The target was a protein containing a cro/C1-type helix-turn-helix (HTH) domain, a compact fold commonly associated with DNA binding. The site addressed on it comprised a short helical stretch and the loop that follows. The binder was a nanobody (VHH) of 118 residues. The interfaces described here came from predicted structures, and every judgment about binding was computed from those models, not measured.

Target sequence: MSIKEAIDFLKQRGRFDSYAALARAAGMDRIRMQNIRAGVASPSVKEEFALAEACGMKPADAVALLEAAKDPESRSFWKKYSEVFRRPLNAPNRGRLLKA

Starting nanobody sequence: QVQLVESGGGLVQAGGSLRLSCAASGSVSSISSTGWYRQAPGKERELVAAIIISSGFTYYADSVKGRFTISRDNAKNTVYLQMNSLKPEDTAVYYCAAEIKSTGRLYWGQGTQVTVSS

Residues were numbered sequentially along each chain, not by an antibody numbering scheme. The helical part of the target site presented Arg30, Ile31, Arg32, Gln34, Asn35 and Ala38, and the loop contributed Gly39 and Val40.

In the starting model, the nanobody used both its framework and its complementarity-determining regions (CDRs). Within the framework, Glu44 lay against target Arg30 and formed a salt bridge with it, while Arg45 and Leu47 made backbone hydrogen bonds to target Arg30 and Gln34, respectively. Framework Tyr37 and Trp108, together with Leu106 of CDR3, rested on target Ile31, and Tyr37 also hydrogen-bonded to target Asn35. From CDR2, Ala50, Ile52 and Phe57 gathered around target Val40, and Tyr59 covered target Ala38. Glu99 of CDR3 formed a salt bridge with target Arg32. Each candidate carried one or two nanobody substitutions and was compared with the best design so far, termed the parent.

The first candidate carried Ser33Gly in CDR1, and predicted affinity fell. Ser33 had only grazed target Val40, yet the glycine variant could not be placed on the target with confidence. So light a contact did not readily explain the result, although glycine may have loosened CDR1 or left a gap beside the valine. The starting design remained the parent.

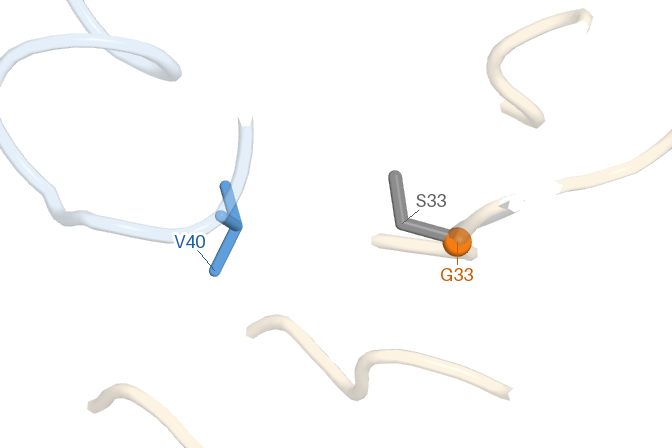
Ser33Gly is overlaid on the parent's pose beside target Val40, with the old side chain in gray, the new one in orange and target residues in blue. In every panel, a dashed line is a polar contact in that particular model; a bond that most other predictions lack is treated as absent in the text.

With Glu99Asp in CDR3, predicted affinity rose sharply. Glutamate and aspartate both formed a salt bridge with target Arg32, so the substitution preserved the charge pair while shortening the side chain by one methylene group. Elsewhere, framework Leu47 came to rest against target Gln34. The shorter acid may have let the two surfaces settle closer together, though the modest change in contacts did not fully account for the size of the gain. This candidate became the parent.

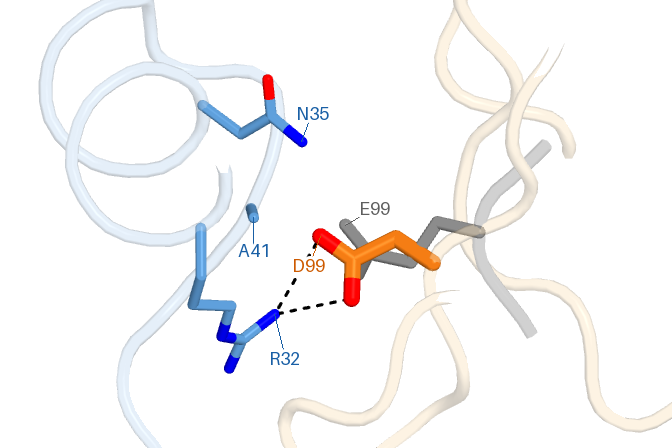
Glu99Asp is shown with target Arg32, Asn35 and Ala41.

Ile52Gly, in CDR2, caused a large fall in predicted affinity. The isoleucine had lain against target Val40, and without it the model gave no dependable binding orientation. An exposed valine is well matched by another aliphatic side chain, because the pair can shield each other from water, and glycine presumably left this part of the site uncovered. Ile52 was retained.

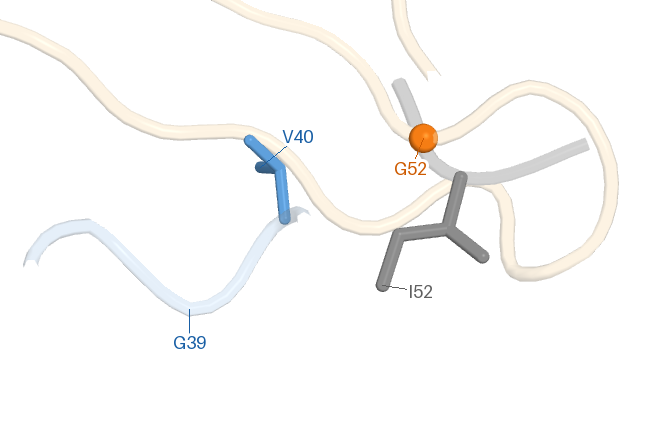
Ile52Gly is shown with target Gly39 and Val40.

The next candidate introduced Gly104Asp into CDR3, and its predicted affinity dropped steeply. Gly104 had made only marginal contact with target Arg32. An acid near an arginine might seem complementary, but no reliable arrangement of the complex emerged. Target Glu47 also lay in this neighborhood and may have repelled the carboxylate, or the loop may have needed the small size and backbone freedom of glycine. The parent was unchanged.

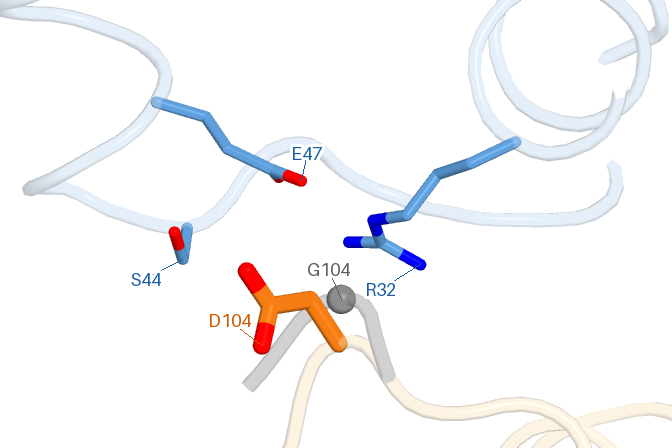
Gly104Asp is shown with target Arg32, Ser44 and Glu47.

Phe57Met and Tyr59Arg were introduced together in CDR2, and predicted affinity fell far below that of the parent. Phe57 had contacted target Val40 and Tyr59 had covered target Ala38, whereas the position of the double variant was uncertain. Flexible chains had replaced both aromatic rings, and the arginine brought a positive charge to a nonpolar patch. The candidate could not separate the effects of the two substitutions, and neither was kept.

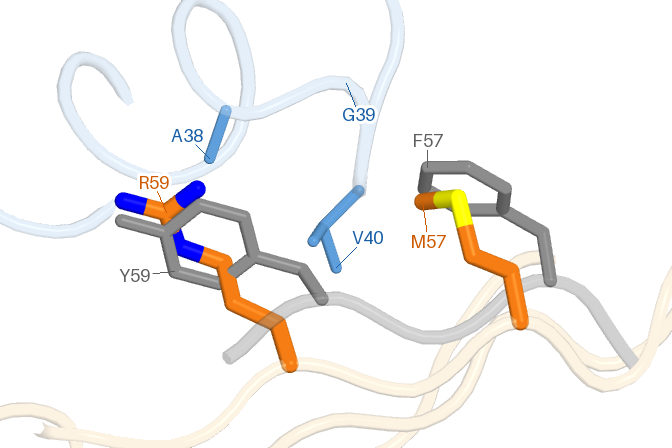
Tyr59Arg and Phe57Met are shown with target Ala38, Gly39 and Val40.

Predicted affinity fell markedly with Leu106Gly in CDR3. In the parent, this leucine leaned on both Ile31 and Arg32 of the target, and the glycine variant had no well-defined placement. Leucine can pack against isoleucine and against the aliphatic stem of arginine alike, so its removal probably opened a gap in the hydrophobic cover over the helix. Leu106 stayed in place.

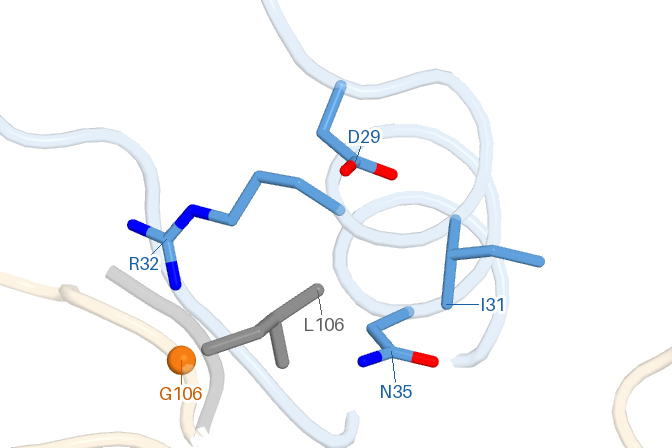
Leu106Gly is overlaid on the parent's pose near target Asp29, Ile31, Arg32 and Asn35.

Tyr59Thr, tested alone in CDR2, lowered predicted affinity. The tyrosine had rested on target Ala38, whereas the threonine contacted target Val40 instead. The nanobody therefore still engaged the site, but the shorter side chain apparently could not replace the broad ring over the alanine. The substitution was not carried forward.

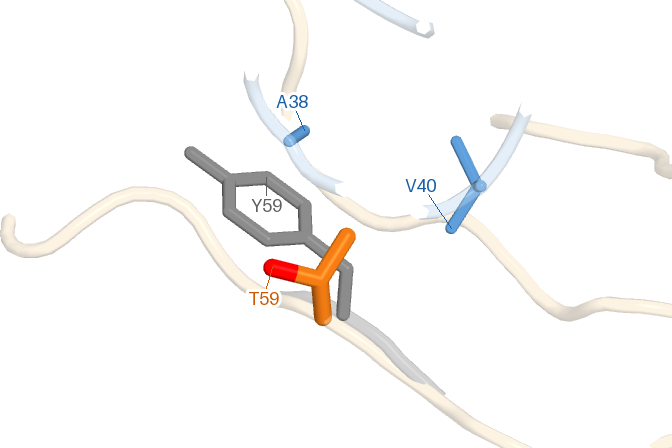
Tyr59Thr is shown with target Ala38 and Val40.

At the same position, Tyr59Gln produced a steep decline in predicted affinity. The contact between tyrosine and target Ala38 was lost, and this time the complex could not be modelled with confidence. Glutamine is longer than threonine, but it is flexible and ends in a polar amide, which probably made it a poor partner for the methyl group of an alanine. The parent kept Tyr59.

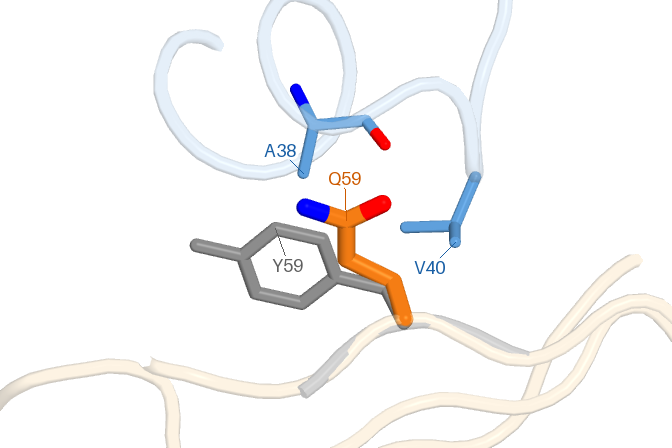
Tyr59Gln is overlaid on the parent's pose near target Ala38 and Val40.

Ser33Gly was then tested in the parent containing Asp99, where predicted affinity fell sharply. In this background, Ser33 lay against target Val40 and hydrogen-bonded to its backbone, a closer association than in the starting design. The glycine variant again lacked a trustworthy orientation. The larger penalty was consistent with the serine having more contact to lose, and it suggested that this position benefited from a side chain able to engage the target loop. The candidate was discarded.

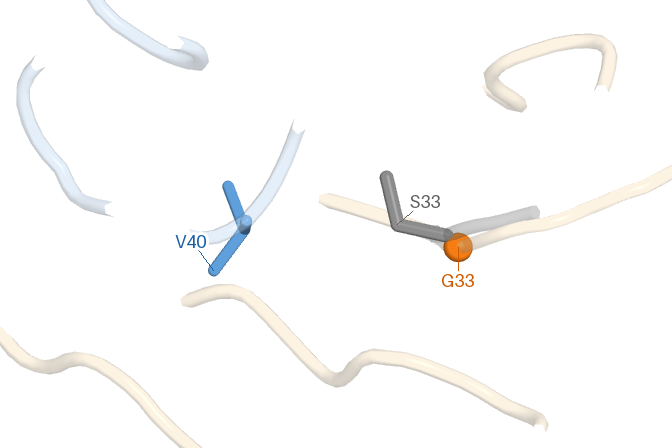
Ser33Gly is overlaid on the pose of the Asp99 parent beside target Val40.

Ser33Val likewise brought a large fall in predicted affinity. Valine had no hydroxyl with which to reproduce the serine's hydrogen bond to the backbone of target Val40, and no convincing complex was obtained. Although nonpolar, valine is short and branches close to the backbone, so it may have crowded its surroundings without reaching enough target surface to compensate. Ser33 remained in the parent.

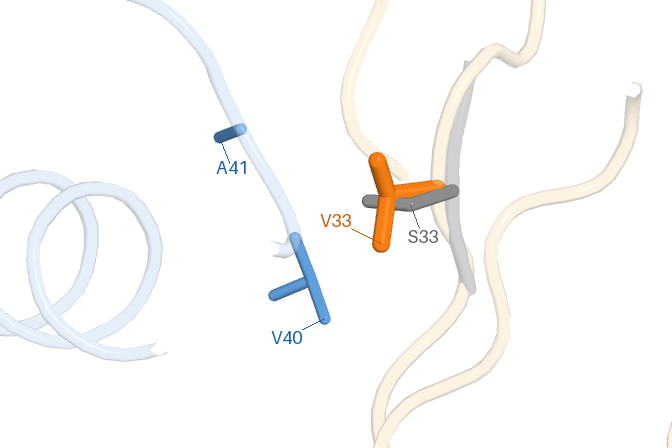
Ser33Val is overlaid on the parent's pose near target Val40 and Ala41.

Another candidate combined Ala50Lys in CDR2 with Leu106Asn in CDR3, and predicted affinity dropped substantially. Ala50 had sat against target Val40, and Leu106 against target Ile31 and Arg32. With both replaced, the model did not settle on a reliable binding mode. Each substitution put a charged or polar group where a nonpolar one had met the target, and burying such groups without partners is costly. Either or both could have been responsible, and both were dropped.

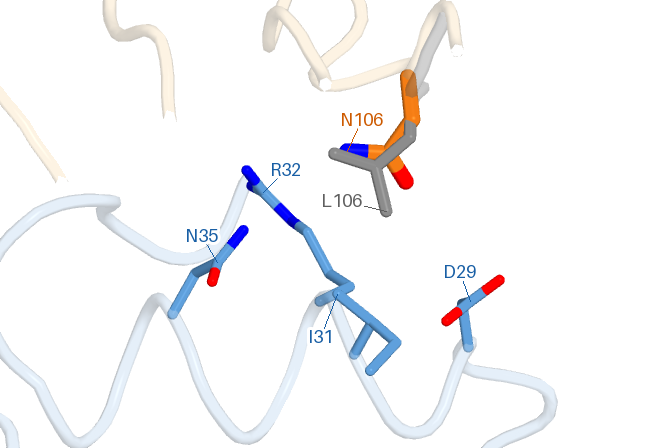
Leu106Asn is overlaid on the parent's pose near target Asp29, Ile31, Arg32 and Asn35.

Ser102Tyr, in CDR3, raised predicted affinity. The serine had only brushed target Ser44, and the tyrosine did no more, so direct contact did not explain the gain. Nearby, however, nanobody Gly104 acquired a backbone hydrogen bond to target Arg32. The aromatic residue may have acted indirectly, by favoring a loop conformation that presented this backbone to the arginine. The candidate, now carrying Asp99 and Tyr102, became the parent.

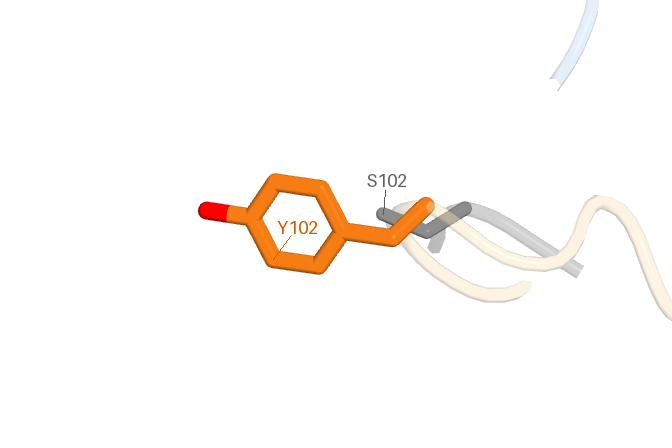
Ser102Tyr is shown, with no target residue close enough to be drawn.

When Gly104Asp was introduced into this new parent, predicted affinity fell steeply. The glycine's backbone hydrogen bond to target Arg32 disappeared, and the aspartate pressed against target Glu47, bringing like charges together. Repulsion between the carboxylates offered a plausible explanation that also fitted the earlier result with this substitution. Gly104 was retained.

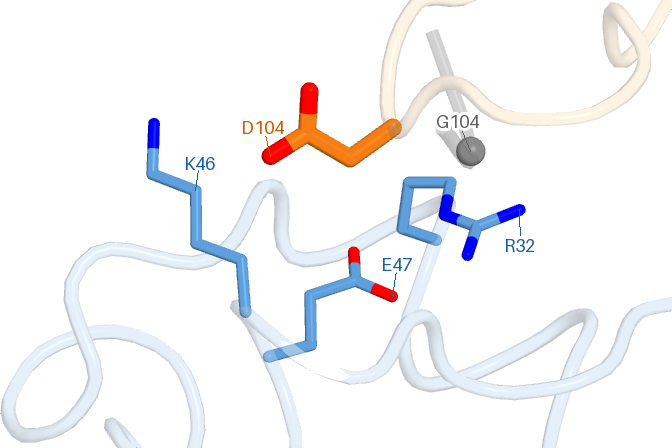
Gly104Asp is shown with target Arg32, Lys46 and Glu47.

A large fall in predicted affinity followed Ala50Trp in CDR2. The alanine's methyl group had fitted against target Val40, whereas the tryptophan variant could not be positioned with any certainty. Because tryptophan is also largely nonpolar, size was the likelier problem. The space beside the valine appeared too small for an indole ring, and this constraint could also have applied to the lysine tried earlier. The parent kept Ala50.

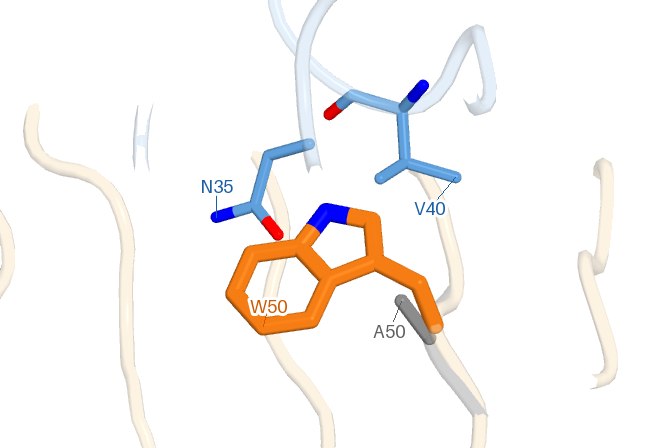
Ala50Trp is overlaid on the parent's pose near target Asn35 and Val40.

Phe57Gly, also in CDR2, left predicted affinity essentially unchanged. The phenylalanine had touched target Val40, and the glycine made no persistent contact with the target. In contrast to Ile52, this side chain therefore seemed dispensable, even though both met the same valine. The result also pointed toward Tyr59Arg as the more damaging half of the earlier CDR2 pair, without establishing it. As there was no gain, Phe57 was kept.

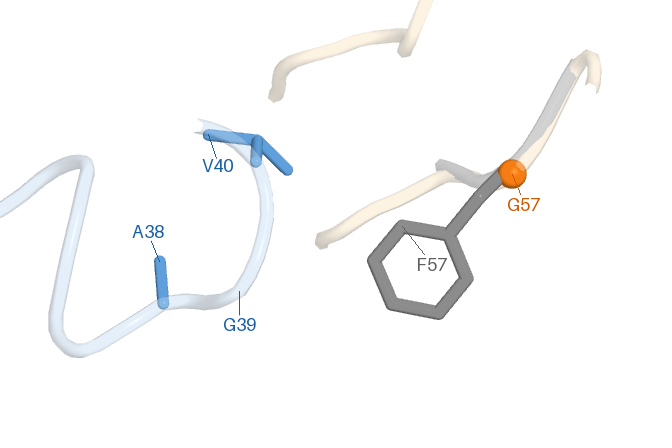
Phe57Gly is shown with target Ala38, Gly39 and Val40.

With Tyr59Glu, predicted affinity fell by a wide margin. The ring that had covered target Ala38 gave way to a carboxylate, and the placement of the nanobody became unreliable. A charged group gains little from an alanine and is costly to remove from water. Together with the threonine and glutamine variants, this suggested that the patch preferred a broad, largely nonpolar surface. Tyr59 was again retained.

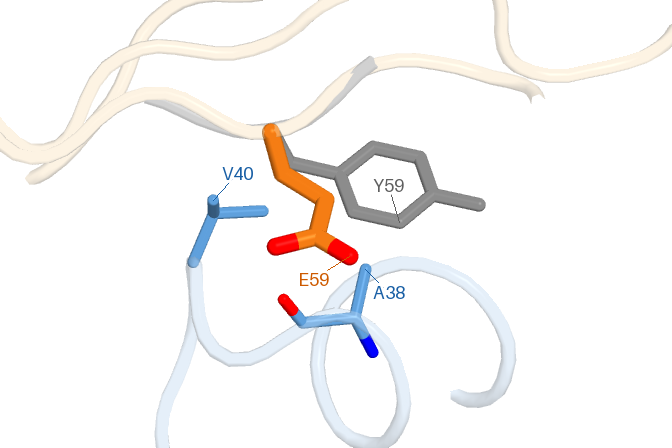
Tyr59Glu is overlaid on the parent's pose near target Ala38 and Val40.

Predicted affinity held about level with Thr103Ser in CDR3. Both residues made only glancing contact with target Ser44. The substitution kept the hydroxyl and removed a methyl group that apparently contributed little at this edge of the interface. The parent was not replaced.

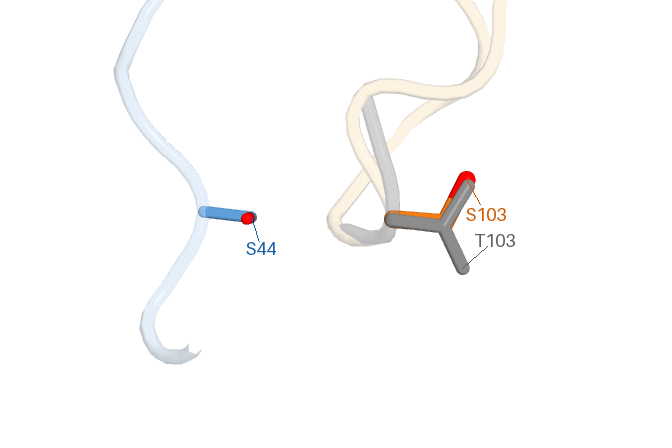
Thr103Ser is shown with target Ser44.

Ser33Phe in CDR1 was paired with Ser55Thr in CDR2, and predicted affinity rose. Ser33 had hydrogen-bonded to the backbone of target Val40, whereas Phe33 spread across both Asn35 and Val40 of the target. Neither serine nor threonine at position 55 made a lasting contact. Elsewhere, nanobody Phe57 gained contact with target Gly39, while Asp99 lost its salt bridge with target Arg32 and a hydrogen bond to target Asn35. The backbone hydrogen bond from Gly104 to target Arg32 was also lost.

The added packing may have outweighed these polar losses, with a flat ring spanning helix and loop in a way that glycine and valine could not. The contacts made Phe33 the more plausible contributor, but neither substitution was tested alone, so the gain belonged to the pair. Both were carried into the new parent.

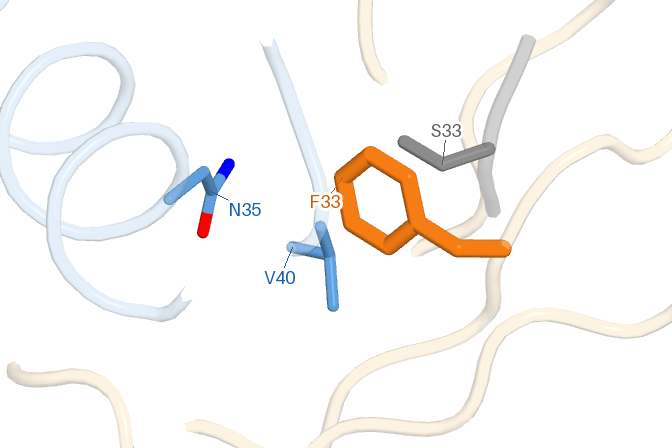
Ser33Phe is shown with target Asn35 and Val40.

Phe57Asn made no appreciable difference to predicted affinity. In this parent, the CDR2 phenylalanine lay against target Gly39 and Val40, and the asparagine maintained contact with neither. As with glycine at this position, the ring could be removed at little apparent cost, which suggested that its contacts were peripheral. The parent stood.

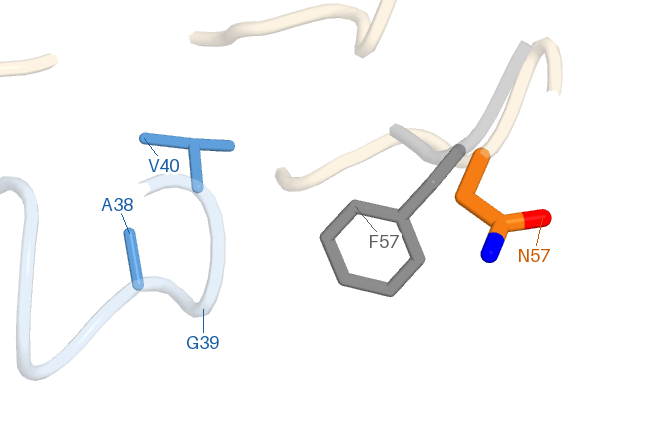
Phe57Asn is shown with target Ala38, Gly39 and Val40.

The best design overall thus carried Ser33Phe, Ser55Thr, Glu99Asp and Ser102Tyr. Its predicted affinity was far higher than that of the starting nanobody, and its interface was modelled with confidence.

Final nanobody sequence: QVQLVESGGGLVQAGGSLRLSCAASGSVSSISFTGWYRQAPGKERELVAAIIISTGFTYYADSVKGRFTISRDNAKNTVYLQMNSLKPEDTAVYYCAADIKYTGRLYWGQGTQVTVSS

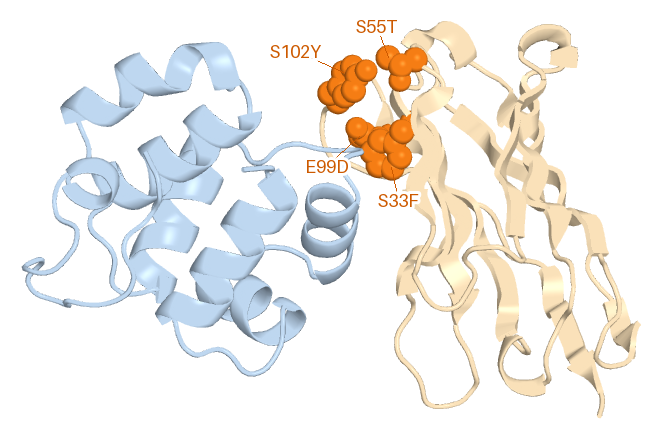
The whole final complex is shown with the target in pale blue, the nanobody in pale orange and the side chains that differ from the start as orange spheres.

Taken together, the predictions favored a closely fitted nonpolar surface around target Val40 and Ala38. This meant a small residue at nanobody position 50, the aliphatic side chain of Ile52 and the aromatic ring of Tyr59. At position 33, phenylalanine reaching target Asn35 and Val40 was favored when accompanied by Thr55, while positions 57 and 103 tolerated the changes tried singly. On the target helix, framework Tyr37 and Trp108 covered Ile31, Tyr37 also engaged Asn35, Glu44 and Arg45 held Arg30, and Leu47 met Gln34. These framework contacts were present in both the starting and final models, but were never tested by substitution.

In CDR3, the predictions favored the shorter acid at position 99, tyrosine at 102, glycine at 104 and leucine at 106, although none was among the main contacts of the final model and the salt bridge to target Arg32 did not persist. They disfavored removing the side chains at positions 52 and 106, glycine or valine at 33, a bulky residue at 50, smaller polar or charged replacements for Tyr59, and an acid at 104, close to target Glu47.